Side-chain substitutions in a minibinder against an archaeal metallopeptidase domain

A phenylalanine stood out from a strand of the target, an archaeal metallopeptidase domain-containing protein, near a helix bearing the histidine and glutamate motif typical of such enzymes. An 82-residue minibinder was modelled against this site. All structures and outcomes here are computational, coming from prediction rather than an assay.

Target sequence: MTIGTNQRRLSSSENFDEVFELVKTATEQSLGKHRAGLTLVLGDIPNSVGAFHEMGSNAIVMNRNLLKIIERLAKSRTSKNAYVFMILLHEYLHSLGYTDDRQVRLLGKRITNEFLGGKHIAAEMAVRPLDQFFPDLPKYSVFRDKGQFETIRRFDSSSTPYIA

Starting binder sequence: MMTIAEILREADRLGARLDDSSFAKANFFFAMEEFREALKERRAENPENAEEYDRAIRRLEDAAERNTGMTIDELQRKFGFL

Here is the predicted structure of the unmutated complex.
Amino acid sequence: MTIGTNQRRLSSSENFDEVFELVKTATEQSLGKHRAGLTLVLGDIPNSVGAFHEMGSNAIVMNRNLLKIIERLAKSRTSKNAYVFMILLHEYLHSLGYTDDRQVRLLGKRITNEFLGGKHIAAEMAVRPLDQFFPDLPKYSVFRDKGQFETIRRFDSSSTPYIA
Amino acid sequence: MMTIAEILREADRLGARLDDSSFAKANFFFAMEEFREALKERRAENPENAEEYDRAIRRLEDAAERNTGMTIDELQRKFGFL
């Protein structure tokens, strides 16, 4: 697949599993590594944290409140999908055994450059603070919400749309 | 903005409510990391009070280790995040 085709696939993605398939494809093309069996959970965590993966688990947890804020602030589907690609790629790399955050950020930038091209916004999101891309982001997130979490039941299915 | 006393009280409160769930452990760690970074930033901006901030940071590290058996740095390695 060419870089241009990959860019169009990302910008046209309509759900988490379509973006995640691109993350897995990009990682396999770059590193020759893959993993299956991950579950995506949307949860309440501090807005300074976009997502996490507990090492040894089968889950990626995304910050649902921050995702809603990004969806509102993003000026295009391309920007929203770039955010989702970057954050899933980062946690996917952790799930493959890369524990060092600096290494994962640089590796994520490299993989994204190879897959989407060096001018794509997702490559810079991998290594730059998020507020450079969404300047109206709330600056405060020390306390936790008591909201609920949602398991994305069809994470490996194209039928699960992006839902607030 | 939380005071040093409020930060330490909140660290104790979160530790007391900690359970075995991945969610609670992750949220405890994220709070500890955020509190530590806030104290370090204030220390840098208030060098005349550095000893007070250093004591607060040490108490925060002790709380993390007491409640989880791990330092904040060790917790950071356990929870890959962005």
């Amino acid at each position: 697949m060419t870089i241009g085709t990959n860019q169009r696939r990302l910008s046209s993605s309509e759900n988490f599993d379509e973006v995640f398939e691109l993350v897995k494809t990009a990682t396999e093309q770059s590193l020759g590594k893959h993993r299956a069996g991950l579950t995506l959970v949307l949860g309440d965590i501090p807005n300074s944290v976009g997502a996490f993966h507990e090492m040894g688990s089968n889950a990626i947890v995304m910050n649902r409140n921050l995702l809603k804020i990004i969806e509102r602030l993003a000026k295009s589907r391309t920007s929203k999908n770039a955010y989702v690609f970057m954050i899933l790629l980062h946690e996917y790399l952790h799930s493959l055994g890369y524990t060092d955050d600096r290494q994962v950020r640089l590796l994520g930038k490299r993989i994204t450059n190879e897959f989407l091209g060096g001018k794509h916004i997702a490559a810079e999101m991998a290594v730059r603070p998020l507020d450079q891309f969404f300047p109206d982001l709330p600056k405060y997130s020390v306390f936790r919400d008591k909201g609920q979490f949602e398991t994305i039941r069809r994470f490996d299915s194209s039928s699960t749309p992006y839902i607030a | 903005m939380m005071t040093i006393a409020e930060i330490l009280r909140e660290a104790d409160r979160l530790g007391a409510r900690l359970d075995d769930s991945s969610f609670a452990k992750a949220n405890f760690f994220f709070a500890m990391e955020e509190f530590r970074e806030a104290l370090k930033e204030r220390r840098a901006e208030n060098p005349e009070n550095a000893e007070e901030y250093d004591r607060a940071i040490r108490r925060l590290e002790d709380a993390a280790e007491r409640n989880t058996g791990m330092t904040i740095d060790e917790l950071q390695r356990k929870f890959g995040f962005l």

At the start, binder helix 2 laid A26 and F30 against that phenylalanine, target F52. The binder's tail, F79 to L82, formed backbone hydrogen bonds with target G50, A51 and H53 and reached the motif residues H90 and E91. Each candidate was compared with the parent sequence, meaning the best design up to that point.

The model indicated that K78R/L82I strengthened the interface with the target. At the end of binder helix 4, arginine kept the lysine's salt bridge to target E54 and backbone hydrogen bond to M55. The terminal isoleucine retained the leucine's backbone bonds and its packing against target M86, I87 and H90, and also reached R105. Its branched shape may have suited this pocket better, although the substitutions were not separated. This candidate became the parent sequence.

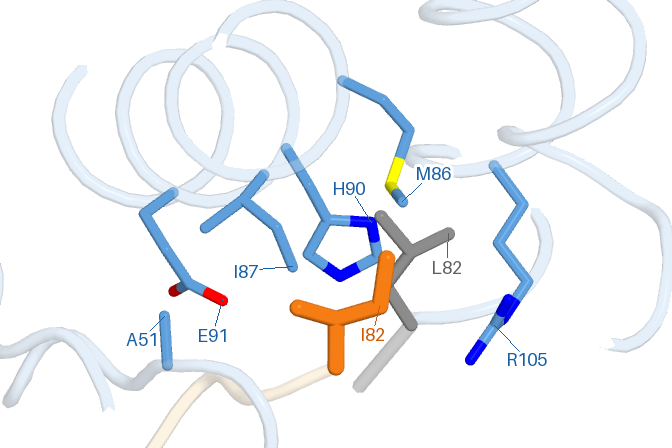
Binder L82I is shown with the old side chain in gray, the new one in orange and target residues, including M86, I87, H90 and R105, in blue. Throughout, dashed lines are the polar contacts of just the one model drawn; the discussion ignores those that don't recur across predictions.

In the computational screen, F30Y/F79L was predicted to leave binding about unchanged. On helix 2, Y30 still lay against target I45 and P46 but lost the phenylalanine's contacts with V49 and F52. In the tail, L79 stayed against target F52 and E54 and added a backbone hydrogen bond to H53. Gains and losses may have offset each other, and the parent sequence was retained.

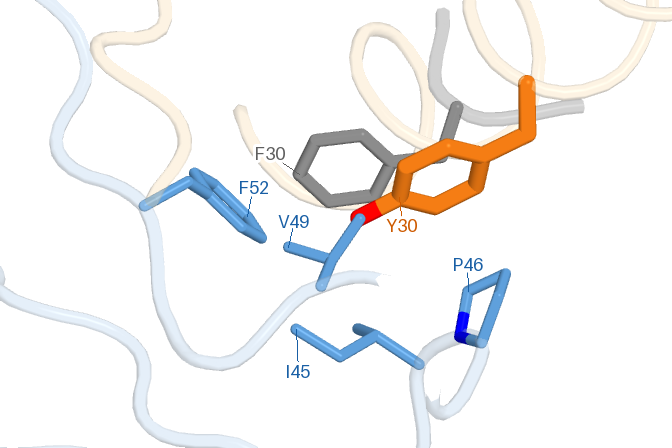
Binder F30Y is shown with target I45, P46, V49 and F52.

Carrying F23L/F81L, the binder formed a weaker predicted interaction than the parent sequence did. Binder F23, on helix 2, had covered target G43, D44, I45, R154 and F155, whereas L23 met F52 and F149 in a shifted pose. Binder L81 gave up packing against target V49 and F52 and a backbone bond to H90, and only grazed D101. Either substitution could have been responsible, and neither was kept.

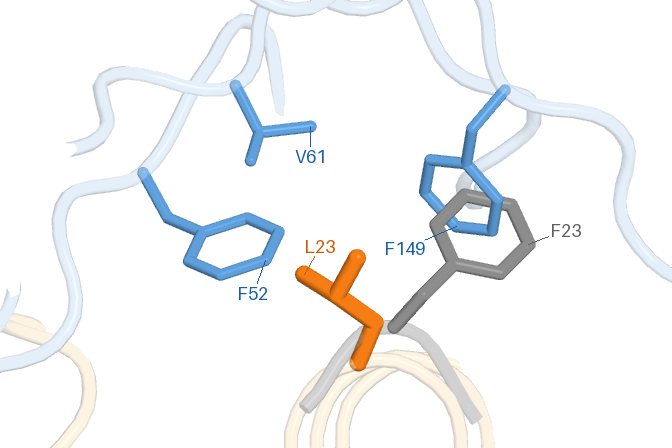
Binder F23L is shown with target F52, V61 and F149, the old binder being overlaid on the new pose.

D19Q/E34I/I82L in the binder was expected to lower affinity for the target. Neutral Q19 lost the salt bridge that the loop aspartate had made with target R154, and I34 on helix 2 could not reproduce the glutamate's hydrogen bond to target S48. Restoring L82 removed the contact with target R105, and the pose moved. The losses plausibly added up, and the candidate was dropped.

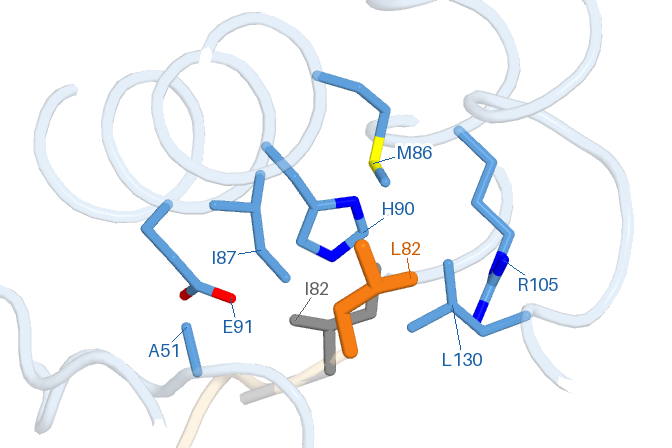
Binder I82L is shown among target residues including M86, I87, H90, R105 and L130.

For G80P, the model returned greatly improved binding to the target. The tail glycine had offered only a backbone hydrogen bond to target H53. Proline preserved that bond and set its ring against target M55 and H94. Because proline restricts the backbone, it may also have held the tail in a shape suited to the site. The binder repositioned, bringing its M2 and I7 onto target F143 and breaking the salt bridge from its K25 to target E54. G80P was carried forward.

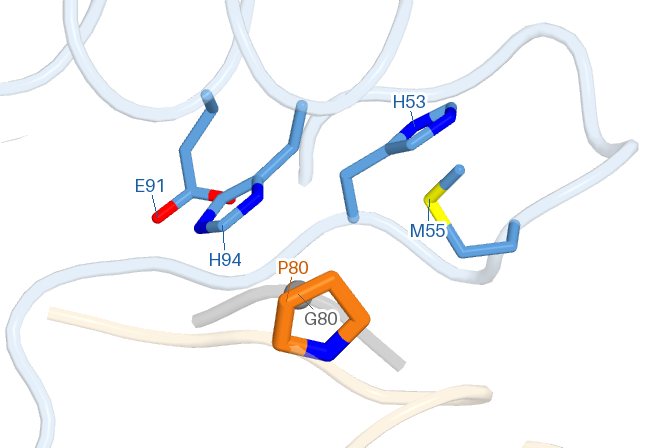
Binder G80P is shown with target H53, M55, E91 and H94.

Predicted binding under A26I/F30E/I82L was severely impaired. The binder could not be placed reliably, so no new contacts could be read. In the parent sequence, A26 had rested on target F52, and F30 on target I45, P46, V49 and F52. Added bulk at position 26 and a charge facing this nonpolar patch were plausible causes, and the reversal at position 82 may have contributed. The parent sequence stood.

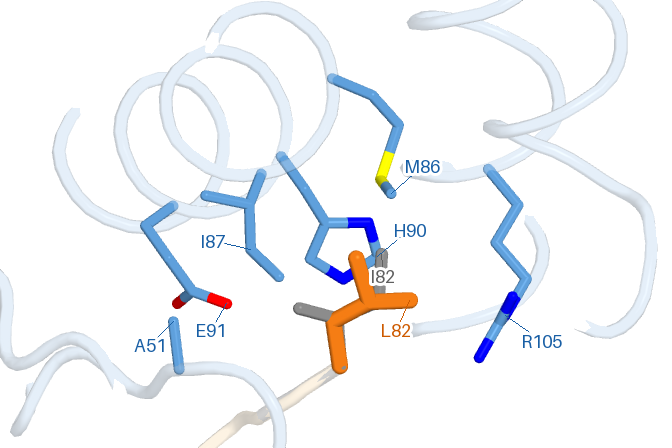
Binder I82L is shown with target A51, M86, I87, H90, E91 and R105.

According to the model, A26Y/F30I greatly weakened the interface. Again no dependable arrangement of the complex emerged. Tyrosine may not have fitted where alanine had approached target F52, and isoleucine may have covered the nonpolar patch less well than a flat ring. Both this candidate and the previous one enlarged residue 26 and removed the ring at residue 30, so the two effects could not be told apart. Neither substitution was adopted.

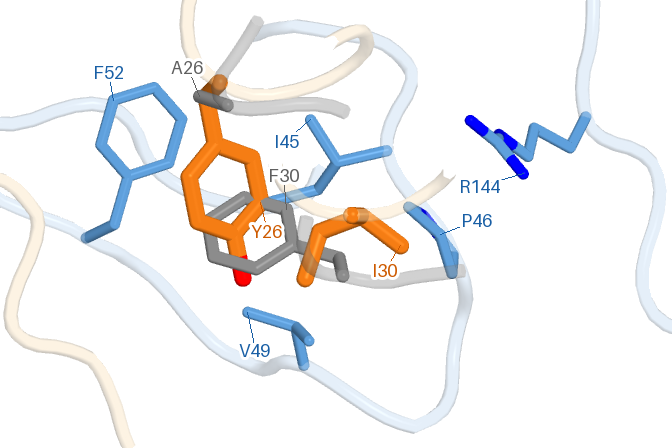
Binder A26Y/F30I is shown with target I45, P46, V49, F52 and R144.

Screened alone, F23L was predicted to leave binding essentially unchanged. In this parent sequence F23 leaned only on target F52, and leucine did the same, although the pose shifted and binder M2 and I7 left target F143. A ring therefore seemed unnecessary here. This pointed toward F81L as the cause of the earlier F23L/F81L loss, with the caveat that the background had since changed. F23 was retained.

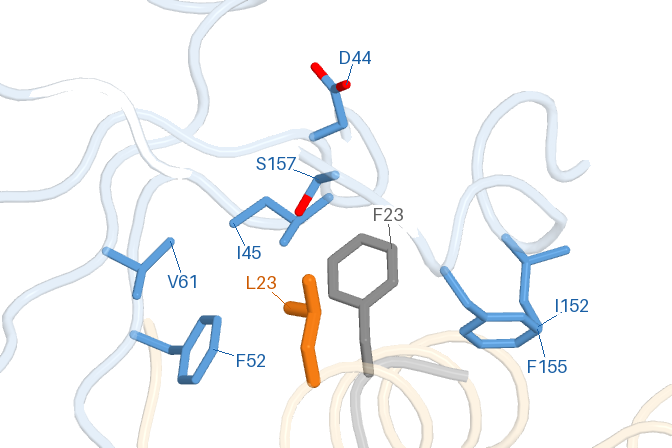
Binder F23L is shown among target residues including I45, F52, V61 and F155.

With M1S/N27V, the binder's computed interaction with the target was stronger than that of the parent sequence. Residue 1 made no lasting target contact in either form. On helix 2, N27 had hydrogen bonded to the backbone of target D44 and packed against I45, while V27 only brushed D44, I45 and P46. The contacts did not explain the gain. Both substitutions entered the parent sequence.

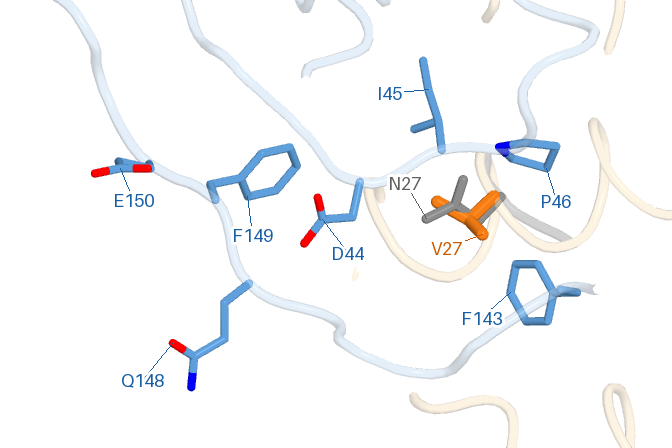
Binder N27V is shown among target residues including D44, I45, P46 and F149.

E10H/L14M/F81L was expected to lower affinity sharply. On binder helix 1, residue 10 remained without a stable contact, and M14 gained one with target F143. In the tail, L81 kept target V49 but lost F52, and the backbone bonds from binder P80 to target H53 and from binder I82 to target G50 disappeared. Leucine at position 81 may have disturbed the tail's pairing with the strand, although it was never tested alone. The candidate was set aside.

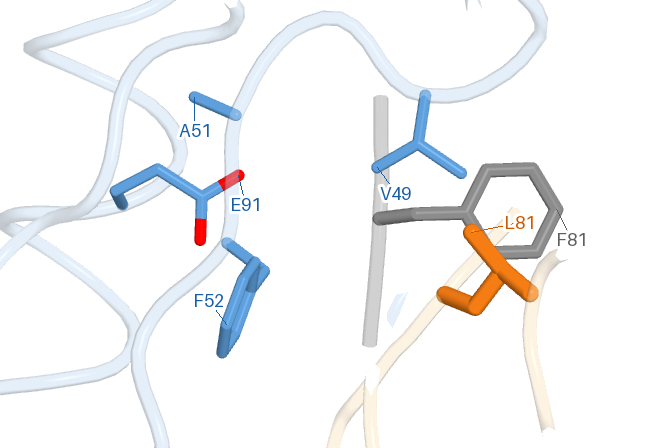
Binder F81L is shown with target V49, A51, F52 and E91.

The model's output for E34D/F81A was roughly unaltered binding. The shorter D34 kept a hydrogen bond to target S48 but no longer reached Y140 or S141. Binder A81 still touched target F52 while giving up V49, and the tail's backbone bonds survived. Position 81 thus appeared not to need a large side chain. The parent sequence stayed as it was.

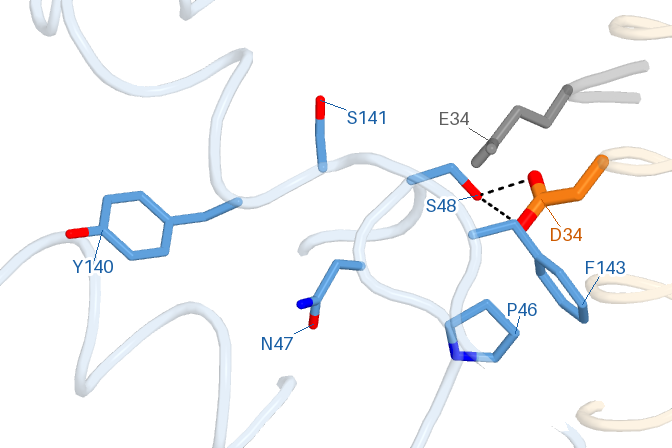
Binder E34D is shown among target residues including S48, Y140 and S141.

Under E41K/F79L, modelled binding was strongly impaired. E41 on helix 2 had formed a salt bridge with target K139 and a hydrogen bond with Y140, and lysine, which shares the charge of K139, made neither. L79 retained contact with target F52 and E54, but binder R78 lost its salt bridge to E54. Since F79L had been tolerated alongside F30Y, the charge reversal was the likelier cause, though this was not isolated. Neither substitution was kept.

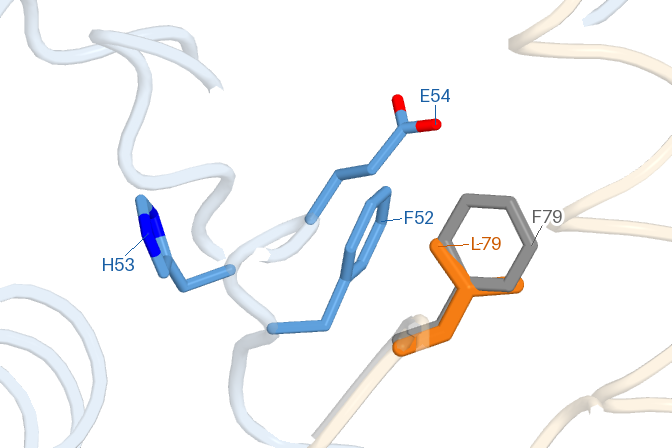
Binder F79L is shown with target F52, H53 and E54.

The model found that A38L/R42Q/F81A strengthened the interface. On helix 2, A38 had touched target Y140, whereas the longer L38 packed against F143. Residue 42 had no persistent target contact before or after. A81 lost target V49, stayed against F52 and gained a backbone hydrogen bond to H90. New nonpolar packing and a better seated tail may both have helped, and all three substitutions were carried forward.

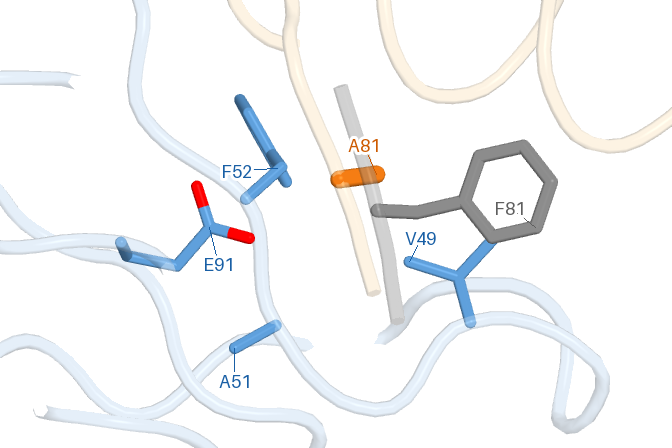
Binder F81A is shown with target V49, A51, F52 and E91.

In the screen, F23Y was predicted to leave binding much the same. Tyrosine maintained the packing against target I45 and F52 and added a hydrogen bond to the backbone of D44. However, binder M2 lost contact with target V142, and binder V27 with target I45, which perhaps cancelled any benefit. The parent sequence was retained.

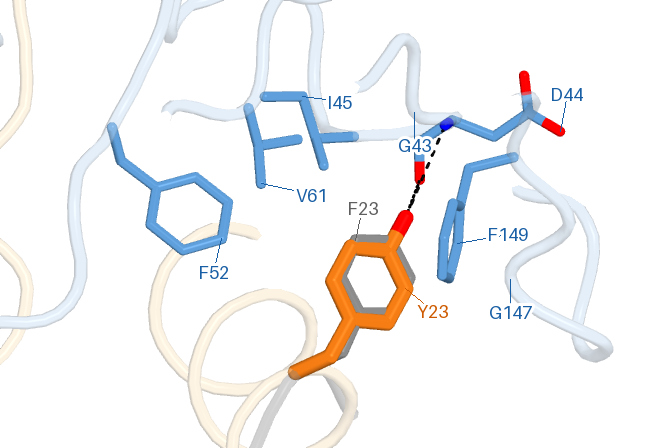
Binder F23Y is shown among target residues including D44, I45 and F52.

Carrying R77Y/F79I, the binder formed a far weaker predicted interaction than the parent sequence did. Residue 77 on helix 4 only skimmed target M55 in either form, and I79 contacted target F52 and E54 as phenylalanine had. The visible loss was the salt bridge from binder R78 to target E54, as with E41K/F79L. Changing both neighbours may have displaced that arginine, but the contacts hardly accounted for so large a drop. The candidate was not adopted.

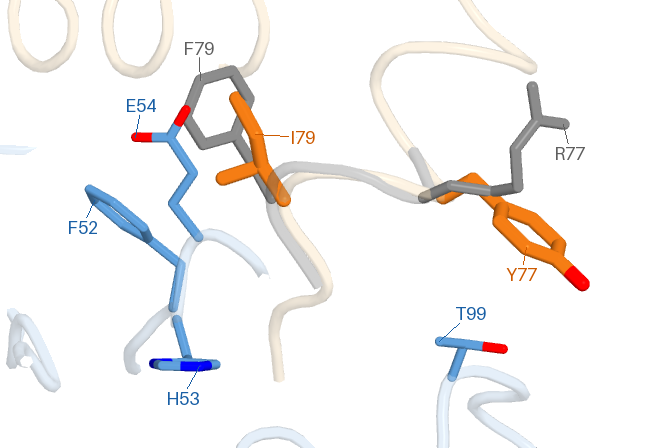
Binder R77Y/F79I is shown with target F52, H53, E54 and T99.

The best design overall carried M1S/N27V/A38L/R42Q/K78R/G80P/F81A/L82I. Its predicted binding was far better than that of the starting design, and its interface was modelled with confidence.

Final binder sequence: SMTIAEILREADRLGARLDDSSFAKAVFFFAMEEFRELLKEQRAENPENAEEYDRAIRRLEDAAERNTGMTIDELQRRFPAI

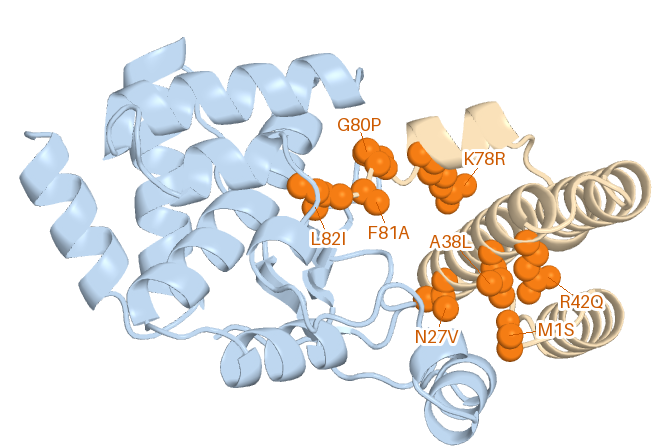
The whole final complex is shown with the target in pale blue, the binder in pale orange and the side chains that differ from the start as orange spheres.

Taken together, the predictions favored a binder tail whose backbone paired with target G50, A51 and H53. Proline at position 80, against target M55 and H94, was the only gain traced to a single substitution. The favored tail also had phenylalanine at 79, a small alanine at 81 and isoleucine at 82 in the pocket formed by target M86, I87, H90 and R105, preceded by an arginine at 78 paired with target E54.

Along helix 2, the predictions favored a small residue at 26 and an aromatic ring at 30 over the nonpolar patch around target F52, while position 23 accepted phenylalanine, leucine or tyrosine. Valine at 27 and leucine at 38 arrived in improved candidates, and glutamates at 34 and 41 served the polar edge at target S48, K139, Y140 and S141. The changes to avoid, all inferred from combined substitutions, were bulk at 26 together with loss of the ring at 30, a nonpolar residue at 34, a positive charge at 41, leucine at 81, and changes near R78 that broke its salt bridge with the target.